# Substitutions in a minibinder against Csm2

The target is the CRISPR system Cms protein Csm2 from Methanococcaceae, or possibly one domain of it.

Target sequence: MNWKTHPNIKFKGGDNFMNDNKYKNQENKNQGNNQNQKENKAMDDYINKILNLNSENVGVLIKKADLLAKRIGDRKENNGKKYGISSSKLRDFYDYVVRIKESETGNWYLKLMLLKPKIVYHVNKEKNKDKREALRIFNSEMNKILAKIDKNNPKHFENFLIFFEAVVAYHKGYTKSK

Starting minibinder: MSRFVREGRRIARRLIALRRSSDSGSPEARREIFELFAALQKLHERDPAVGRVLLAVLRSLRRYPRSS

Backbone model:
């Protein structure tokens, strides 16, 4: 255990999901007044549209999947290239979720929530800073959606899978090979 | 049926055919799938009725059936 080597001592010991004001301030904390509230409502709205998918809101799912795939794929900045999450790594996460569906057990929610620590493990393990940044973005965005999944509504799980598959499909367009 | 929906259905059929092909994982197939999704998205922006086609494609592209 080597949390002393970087600032995530706060990450490990500070209940990062509960008491990280800086992380929450990006999305849910009162910073910047009315615009913070407006942004939070817009974010909640699109997640509900993804999870309650229908023909009228499907464009939101597609747009958000494309946007996330672009953010976690290979990026071009200042004539340099920042490598994102590899296609194989992203597919590993996707395959984990697909196997939950294949098992057809009654505990899909518990197994799905275990995706959270699985992503965090790979964030902490990743030594390349550009790939680690992409993994952090993926972690953040997936957690927002996972937090809204209702354990009593299997349609949320089905629609999350549709979203995740769209992310994988778009990601291939933003990642060279592999 | 609008011309946008007709074009959307044509794109959807190509997308499904590419997914079912033996080389669906190739760089060429992956690029074409990406472009076909982008084209469907643009049609949907012009005509909300394309949403039915887009949803049907997304559900058809799922690897596993719904449990219920």
């Amino acid at each position: 255990m080597n949390w002393k080597t970087h600032p995530n001592i706060k990450f490990k010991g500070g209940d990062n999901f509960m008491n990280d004001n800086k992380y929450k301030n990006q999305e849910n904390k009162n910073q910047g007044n009315n615009q913070n509230q407006k942004e939070n409502k817009a974010m909640d709205d699109y997640i509900n549209k993804i999870l309650n998918l229908n023909s009228e809101n499907v464009g939101v799912l597609i747009k958000k999947a494309d946007l996330l795939a672009k953010r976690i794929g290979d990026r071009k900045e200042n004539n340099g290239k920042k490598y994102g999450i590899s296609s194989s790594k992203l597919r590993d996460f996707y395959d984990y979720v697909v196997r939950i569906k294949e098992s057809e057990t009654g505990n899909w929610y518990l197994k799905l929530m275990l995706l959270k620590p699985k992503i965090v493990y790979h964030v902490n393990k990743e030594k390349n800073k550009d790939k680690r940044e992409a993994l952090r973005i993926f972690n953040s965005e997936m957690n927002k959606i996972l937090a809204k999944i209702d354990k009593n509504n299997p349609k949320h799980f089905e629609n999350f899978l549709i979203f995740f598959e769209a992310v994988v499909a778009y990601h291939k367009g933003y990642t060279k090979s592999k | 049926m609008s011309r946008f929906v007709r074009e959307g259905r044509r794109i959807a059929r190509r997308l499904i055919a590419l997914r079912r092909s033996s080389d669906s994982g190739s760089p060429e197939a992956r690029r074409e799938i990406f472009e076909l999704f982008a084209a469907l998205q643009k049609l949907h922006e012009r005509d909300p009725a394309v949403g039915r086609v887009l949803l049907a494609v997304l559900r058809s592209l799922r690897r596993y059936p719904r449990s219920s």

All structures and outcomes here are computational predictions, assessed at the binding interface rather than measured.

## Design 1: R66E

The binder's R66, in the loop after helix 3, has no steady contact with the target. With glutamate there, computed binding goes up. E66 forms salt bridges with the target's R91 and K172, so the gain probably comes from matching their positive charge. This design becomes the current lead.

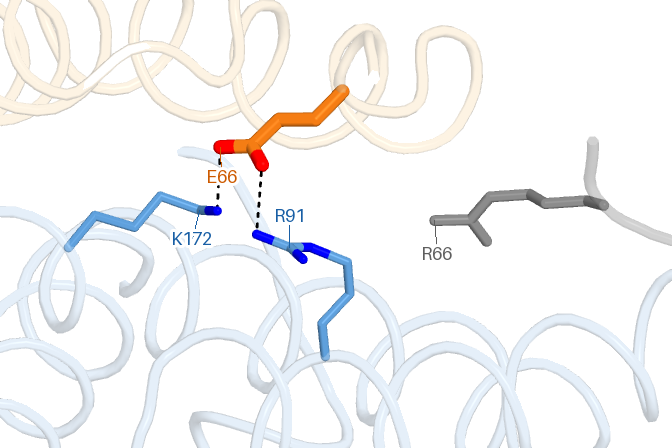
R66E near the target's R91 and K172, with the old binder laid onto the new pose; old side chains are gray, new ones orange and target residues blue. Each close-up shows one of several predicted models, with close polar atoms joined by dashes; the discussion ignores those that don't recur across predictions.

## Design 2: P65L

P65, in binder helix 3, also lacks a steady target contact. The leucine design ranks far lower. It has no reliable pose, so contacts cannot explain the drop.

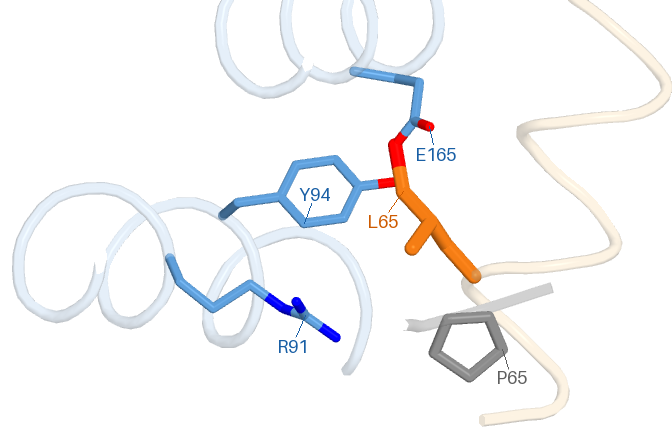
P65L with the target's R91, Y94 and E165.

## Design 3: R19F

R19, in binder helix 1, forms a salt bridge with the target's E165. Phenylalanine makes the design much less likely to bind, by the model, which cannot place it with confidence. The current lead may depend on that charge pair in its present pose.

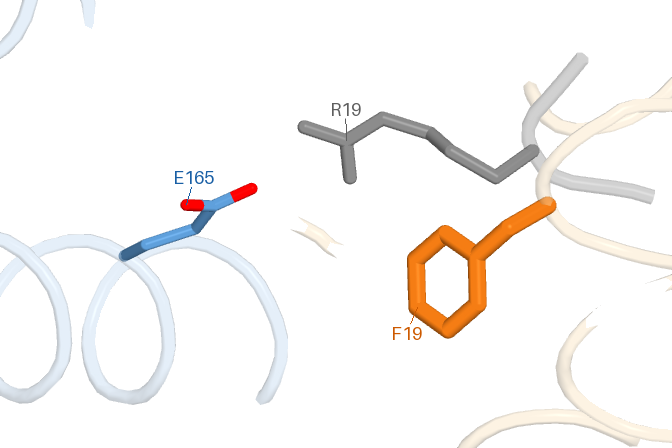
R19F with the target's E165.

## Design 4: G51N and E66V

In binder helix 3, G51 grazes the target's S55 and V58, while the loop residue E66 pairs with the target's R91 and K172. Computed binding falls sharply, and no dependable pose emerges. Valine cannot form salt bridges and asparagine may crowd a close approach, but their effects cannot be separated.

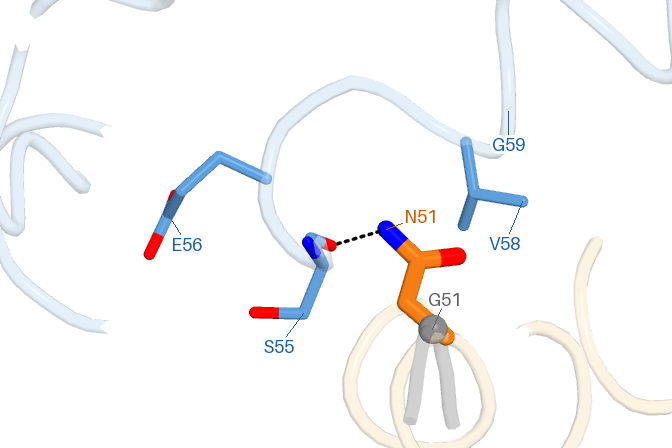
G51N with the target's S55, E56, V58 and G59.

## Design 5: F34E and R52N

F34, in binder helix 2, packs against the target's Y170, G173 and Y174, and R52, in helix 3, rests on the target's S55. The variant is expected to be a much weaker binder, and its placement is uncertain. A carboxylate plausibly suits that aromatic patch poorly, though R52N may contribute.

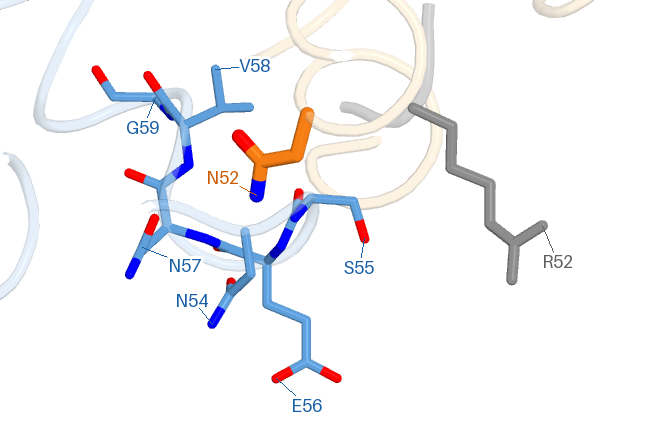
R52N near the target's N54, S55 and E56, with the variant laid onto the earlier design's pose.

## Design 6: L55I and E66R

L55, in binder helix 3, lies against the target's L53, N54, S55 and V58, and E66 holds its salt bridges to the target's R91 and K172. This design ranks higher and becomes the current lead.

The pose shifts. I55 keeps the target's L53, N54 and V58, while the binder's P48 and R52 gain backbone hydrogen bonds to the target's S55. R66 has no steady contact, and binder R19 loses its salt bridge. Since E66R restores the original residue, L55I alone accounts for the gain over the starting design. Its branched side chain may seat the helix better against this target loop.

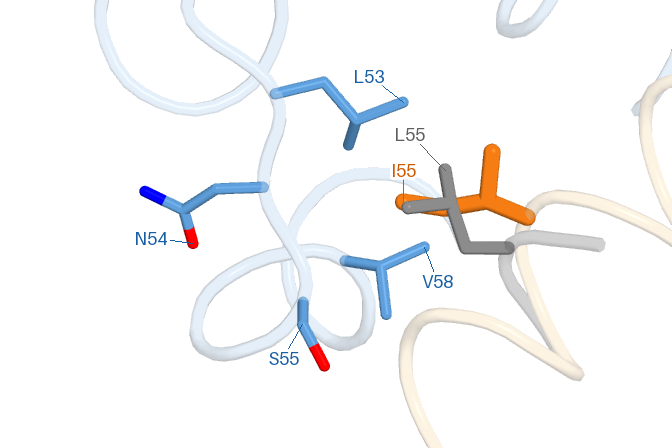
L55I with the target's L53, N54, S55 and V58.

## Design 7: L61F

L61, in binder helix 3, only brushes the target's E165 and A169. Computed binding goes down steeply with phenylalanine. The ring packs on E165, but binder R62 loses its packing there, and binder P48 and R52 lose their hydrogen bonds to the target's S55. The bulk probably displaces the helix, at a cost that new contacts elsewhere do not repay.

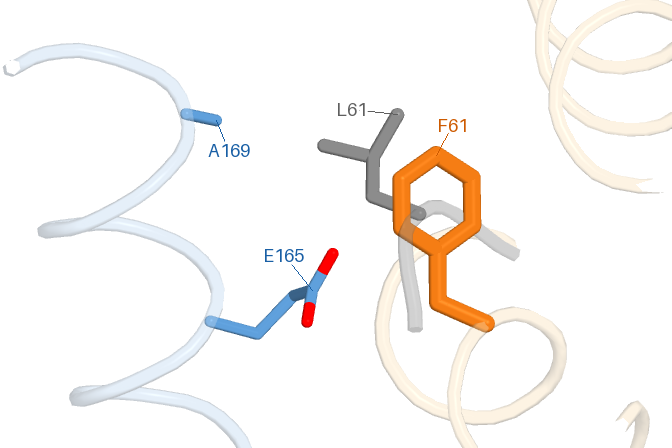
L61F with the target's E165 and A169.

## Design 8: G51D and L54I

In binder helix 3, G51 makes a backbone hydrogen bond to the target's S55, and L54 packs against the target's V58 and I62. The pair ranks far lower and yields no trustworthy pose. Replacing glycine may again cause crowding, but this design does not isolate either substitution.

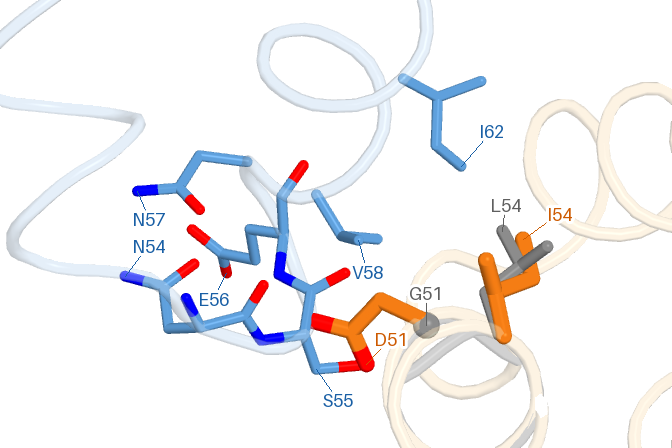
G51D and L54I near the target's S55, V58 and I62, with the variant laid onto the earlier design's pose.

## Design 9: P48R

P48, early in binder helix 3, has a backbone hydrogen bond to the target's S55. The model finds the arginine variant much less likely to bind. R48 gains a salt bridge with the target's E56, but binder positions 48 and 52 lose their bonds to S55, and binder R62 loses its salt bridge with the target's E165. Proline may help by fixing the start of the helix.

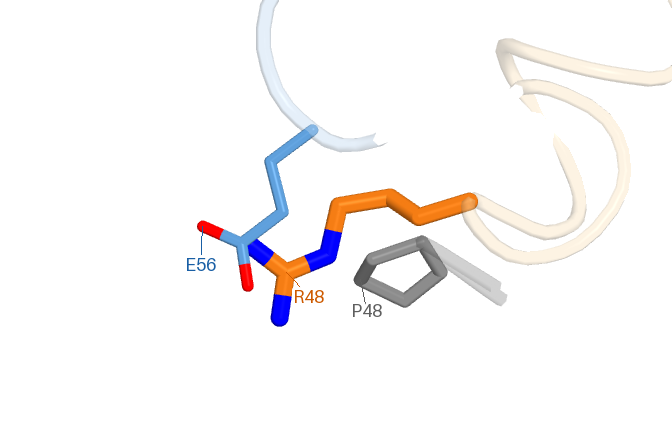
P48R with the target's E56.

## Design 10: L58F and R62K

In binder helix 3, L58 sits on the target's I62 and I162, while R62 pairs with the target's E158 and E165 and packs on L161. A much weaker binder is predicted. F58 extends its packing to the target's E165 and A166, but K62 keeps only L161, and binder P48 and R52 lose their bonds to the target's S55. Lysine may fail to span the acidic residues as arginine does, or the ring may push the helix away.

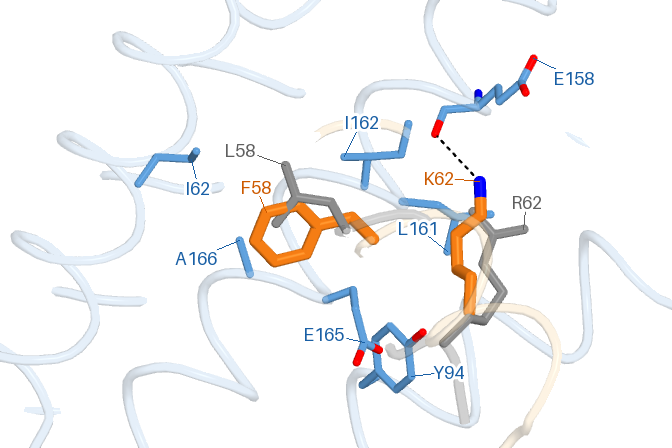
L58F and R62K with the target's I62, E158, L161, I162, E165 and A166.

## Design 11: A49I and R63Q

In binder helix 3, A49 lightly touches the target's S55. R63 lies against the target's like-charged R91 and makes backbone hydrogen bonds to its Y94 and E165. Computed binding drops a long way. I49 finds no steady partner, Q63 only skims the target's Y94 and V98, and binder P48 and R52 lose their bonds to S55. The lost hydrogen bonds seem to outweigh any relief of repulsion, whichever substitution is responsible.

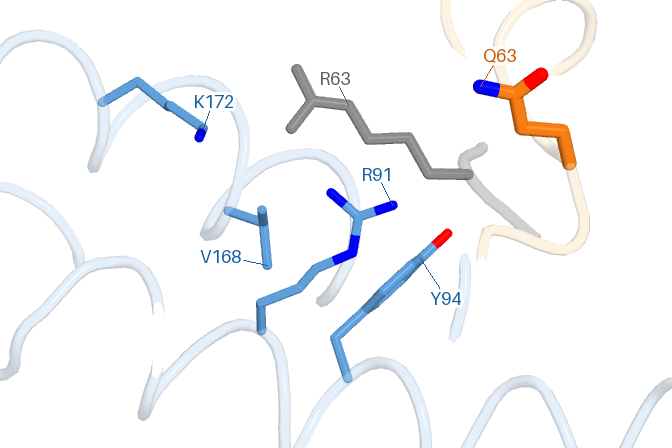
R63Q with the target's R91, Y94, V168 and K172.

## Design 12: R52E and P65L

Binder R52 has a backbone hydrogen bond to the target's S55, and P65 now packs on the target's V98 and R99. Together the substitutions rank higher, and both carry forward in the current lead.

The pose shifts again. E52 keeps the hydrogen bond and also packs on S55. L65 lies against the target's Y94, E165 and V168 and makes a backbone hydrogen bond to R91, while binder L61 gains packing on the target's E165 and A169. Leucine seems to fill this surface well, yet P65L alone ranked far lower in design 2. Its value apparently depends on the pose or on the other substitutions.

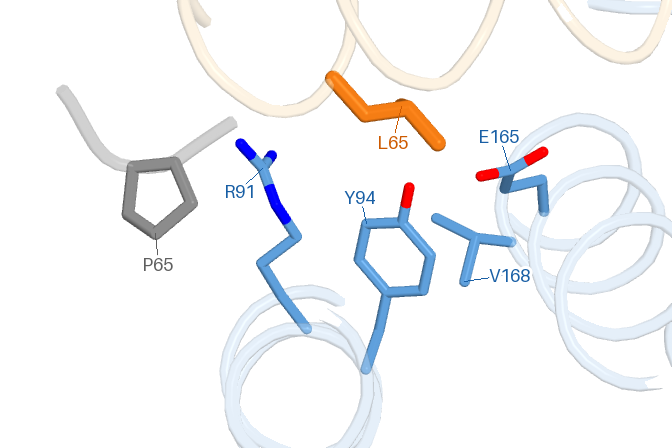
P65L near the target's R91, Y94, E165 and V168, with the old binder laid onto the new pose.

## Design 13: L54I

Binder L54 still packs against the target's V58 and I62. Tried alone, isoleucine is expected to give a far weaker binder. I54 touches the same residues, but binder L58 loses the target's I62. Branching near the backbone may disturb the fit, although the contacts only partly explain so large a drop.

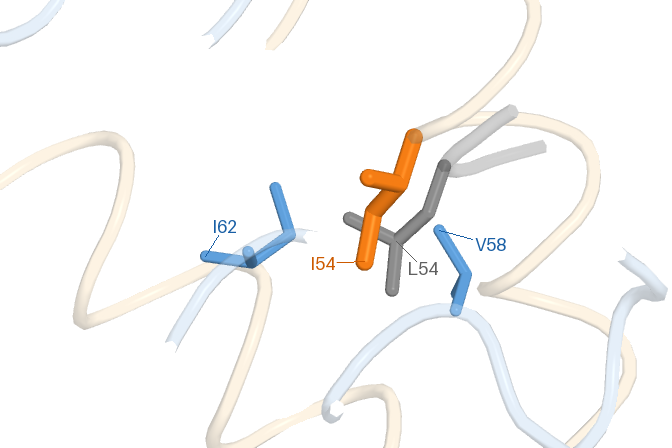
L54I with the target's V58 and I62.

## Design 14: S24F and I55M

S24, in a binder loop, has no steady contact, and I55 packs on the target's L53, N54 and V58. The design ranks much lower. F24 finds no partner and M55 keeps the same neighbours, but the pose shifts, and binder P48, G51 and E52 lose their backbone hydrogen bonds to the target's S55. Flexible methionine may brace the helix less well, though S24F could share the blame.

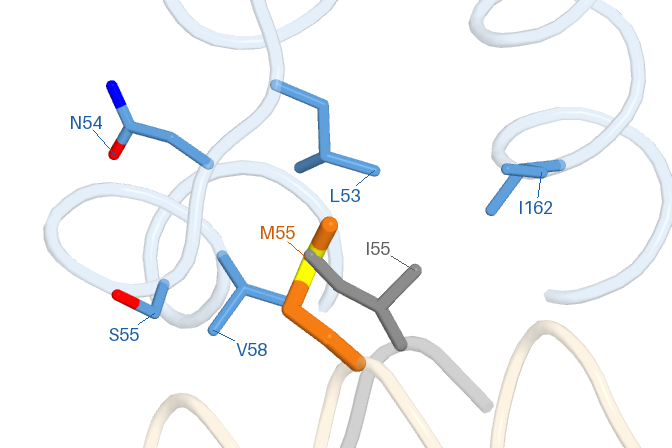
I55M with the target's L53, N54, S55, V58 and I162.

## Design 15: V57I

V57, in binder helix 3, has no steady contact with the target. Computed binding is essentially unchanged. I57 makes none either, which probably explains the tolerance, and the current lead keeps valine.

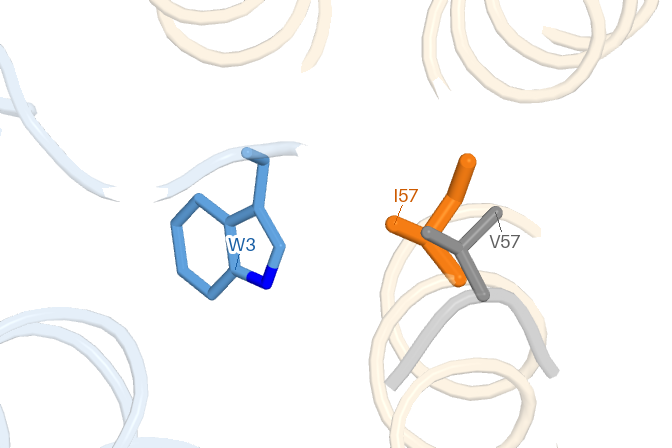
V57I with the target's W3.

## Design 16: L54I and R62F

Binder L54 covers the target's V58 and I62, and binder R62 forms salt bridges with the target's E158 and E165. By the model, this pair is far less likely to bind. I54 keeps only V58, and F62 trades the salt bridges for packing on the target's E165, A166 and A169. Binder R59 also loses its salt bridge to E158. An uncharged ring probably suits this acidic patch poorly, but L54I is already costly alone.

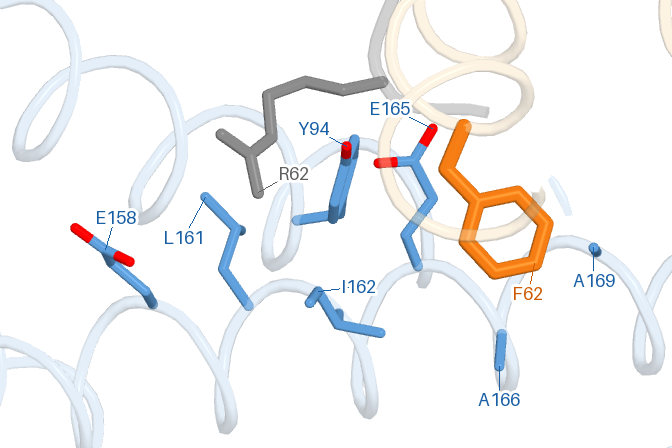
R62F with the target's E158, L161, E165, A166 and A169.

## Design 17: R19F and F34L

By now binder R19 has no steady contact, and F34 only grazes the target's T5 and H6. Computed binding goes up, and both substitutions join the current lead.

F19 packs on the target's A169 and K172, and L34 settles on its Y170, G173 and Y174. Binder S24 and R30 also gain contacts with K172. Unlike in design 3, R19 has no salt bridge to give up, which may be why phenylalanine now fits. Neither substitution can take the credit alone.

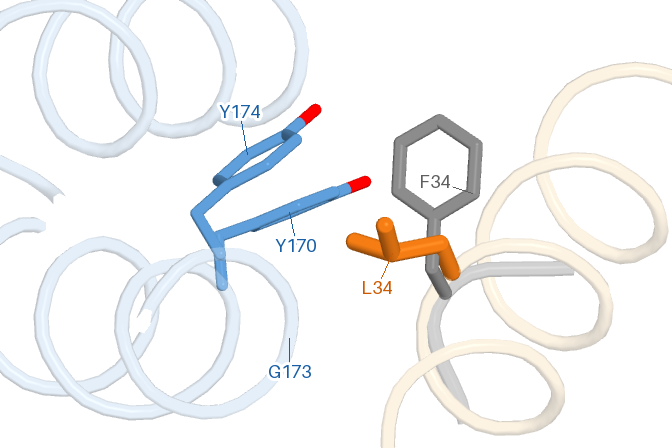
F34L near the target's Y170, G173 and Y174, with the old binder laid onto the new pose.

## What the predictions favor for Csm2

Design 17 is the best overall. It carries R19F, F34L, R52E, L55I and P65L, has a confidently predicted interface and ranks far above the start.

Final sequence: MSRFVREGRRIARRLIALFRSSDSGSPEARREILELFAALQKLHERDPAVGEVLIAVLRSLRRYLRSS

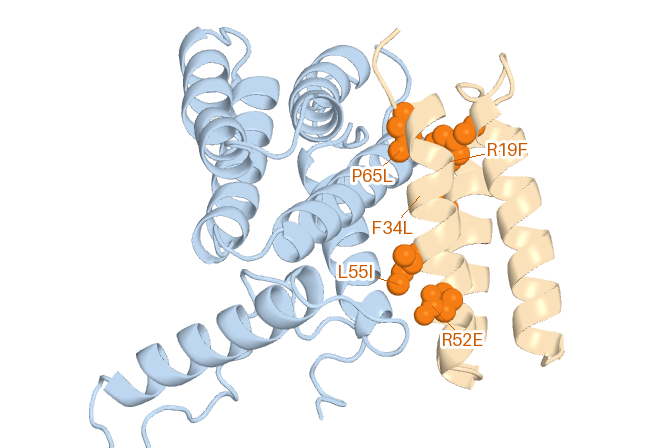
The final complex, with the target pale blue, the binder pale orange and side chains that differ from the start as orange spheres.

The predictions favor binder helix 3 as the main anchor. Near its start, P48 and E52 make backbone hydrogen bonds to the target's S55, and glycine is best left at position 51. The target's L53, V58, I62 and I162 call for aliphatic side chains of particular shapes: leucine at binder positions 54 and 58, and isoleucine at 55.

Further along, the target's acidic E158 and E165 suit the binder's R59 and R62. In the final pose, nonpolar side chains complete the interface: binder L65 on the target's Y94 and V168, F19 on its A169 and K172, and L34 on its Y170, G173 and Y174.

The predictions argue against isoleucine at binder position 54, phenylalanine at 61 and arginine at 48. Less certainly, they disfavor an acid at 34 or replacing R62. Added bulk or a new salt bridge tends not to pay when the hydrogen bonds to the target's S55 are lost, and a substitution that ranks poorly in one pose can be worth retesting once the pose has moved.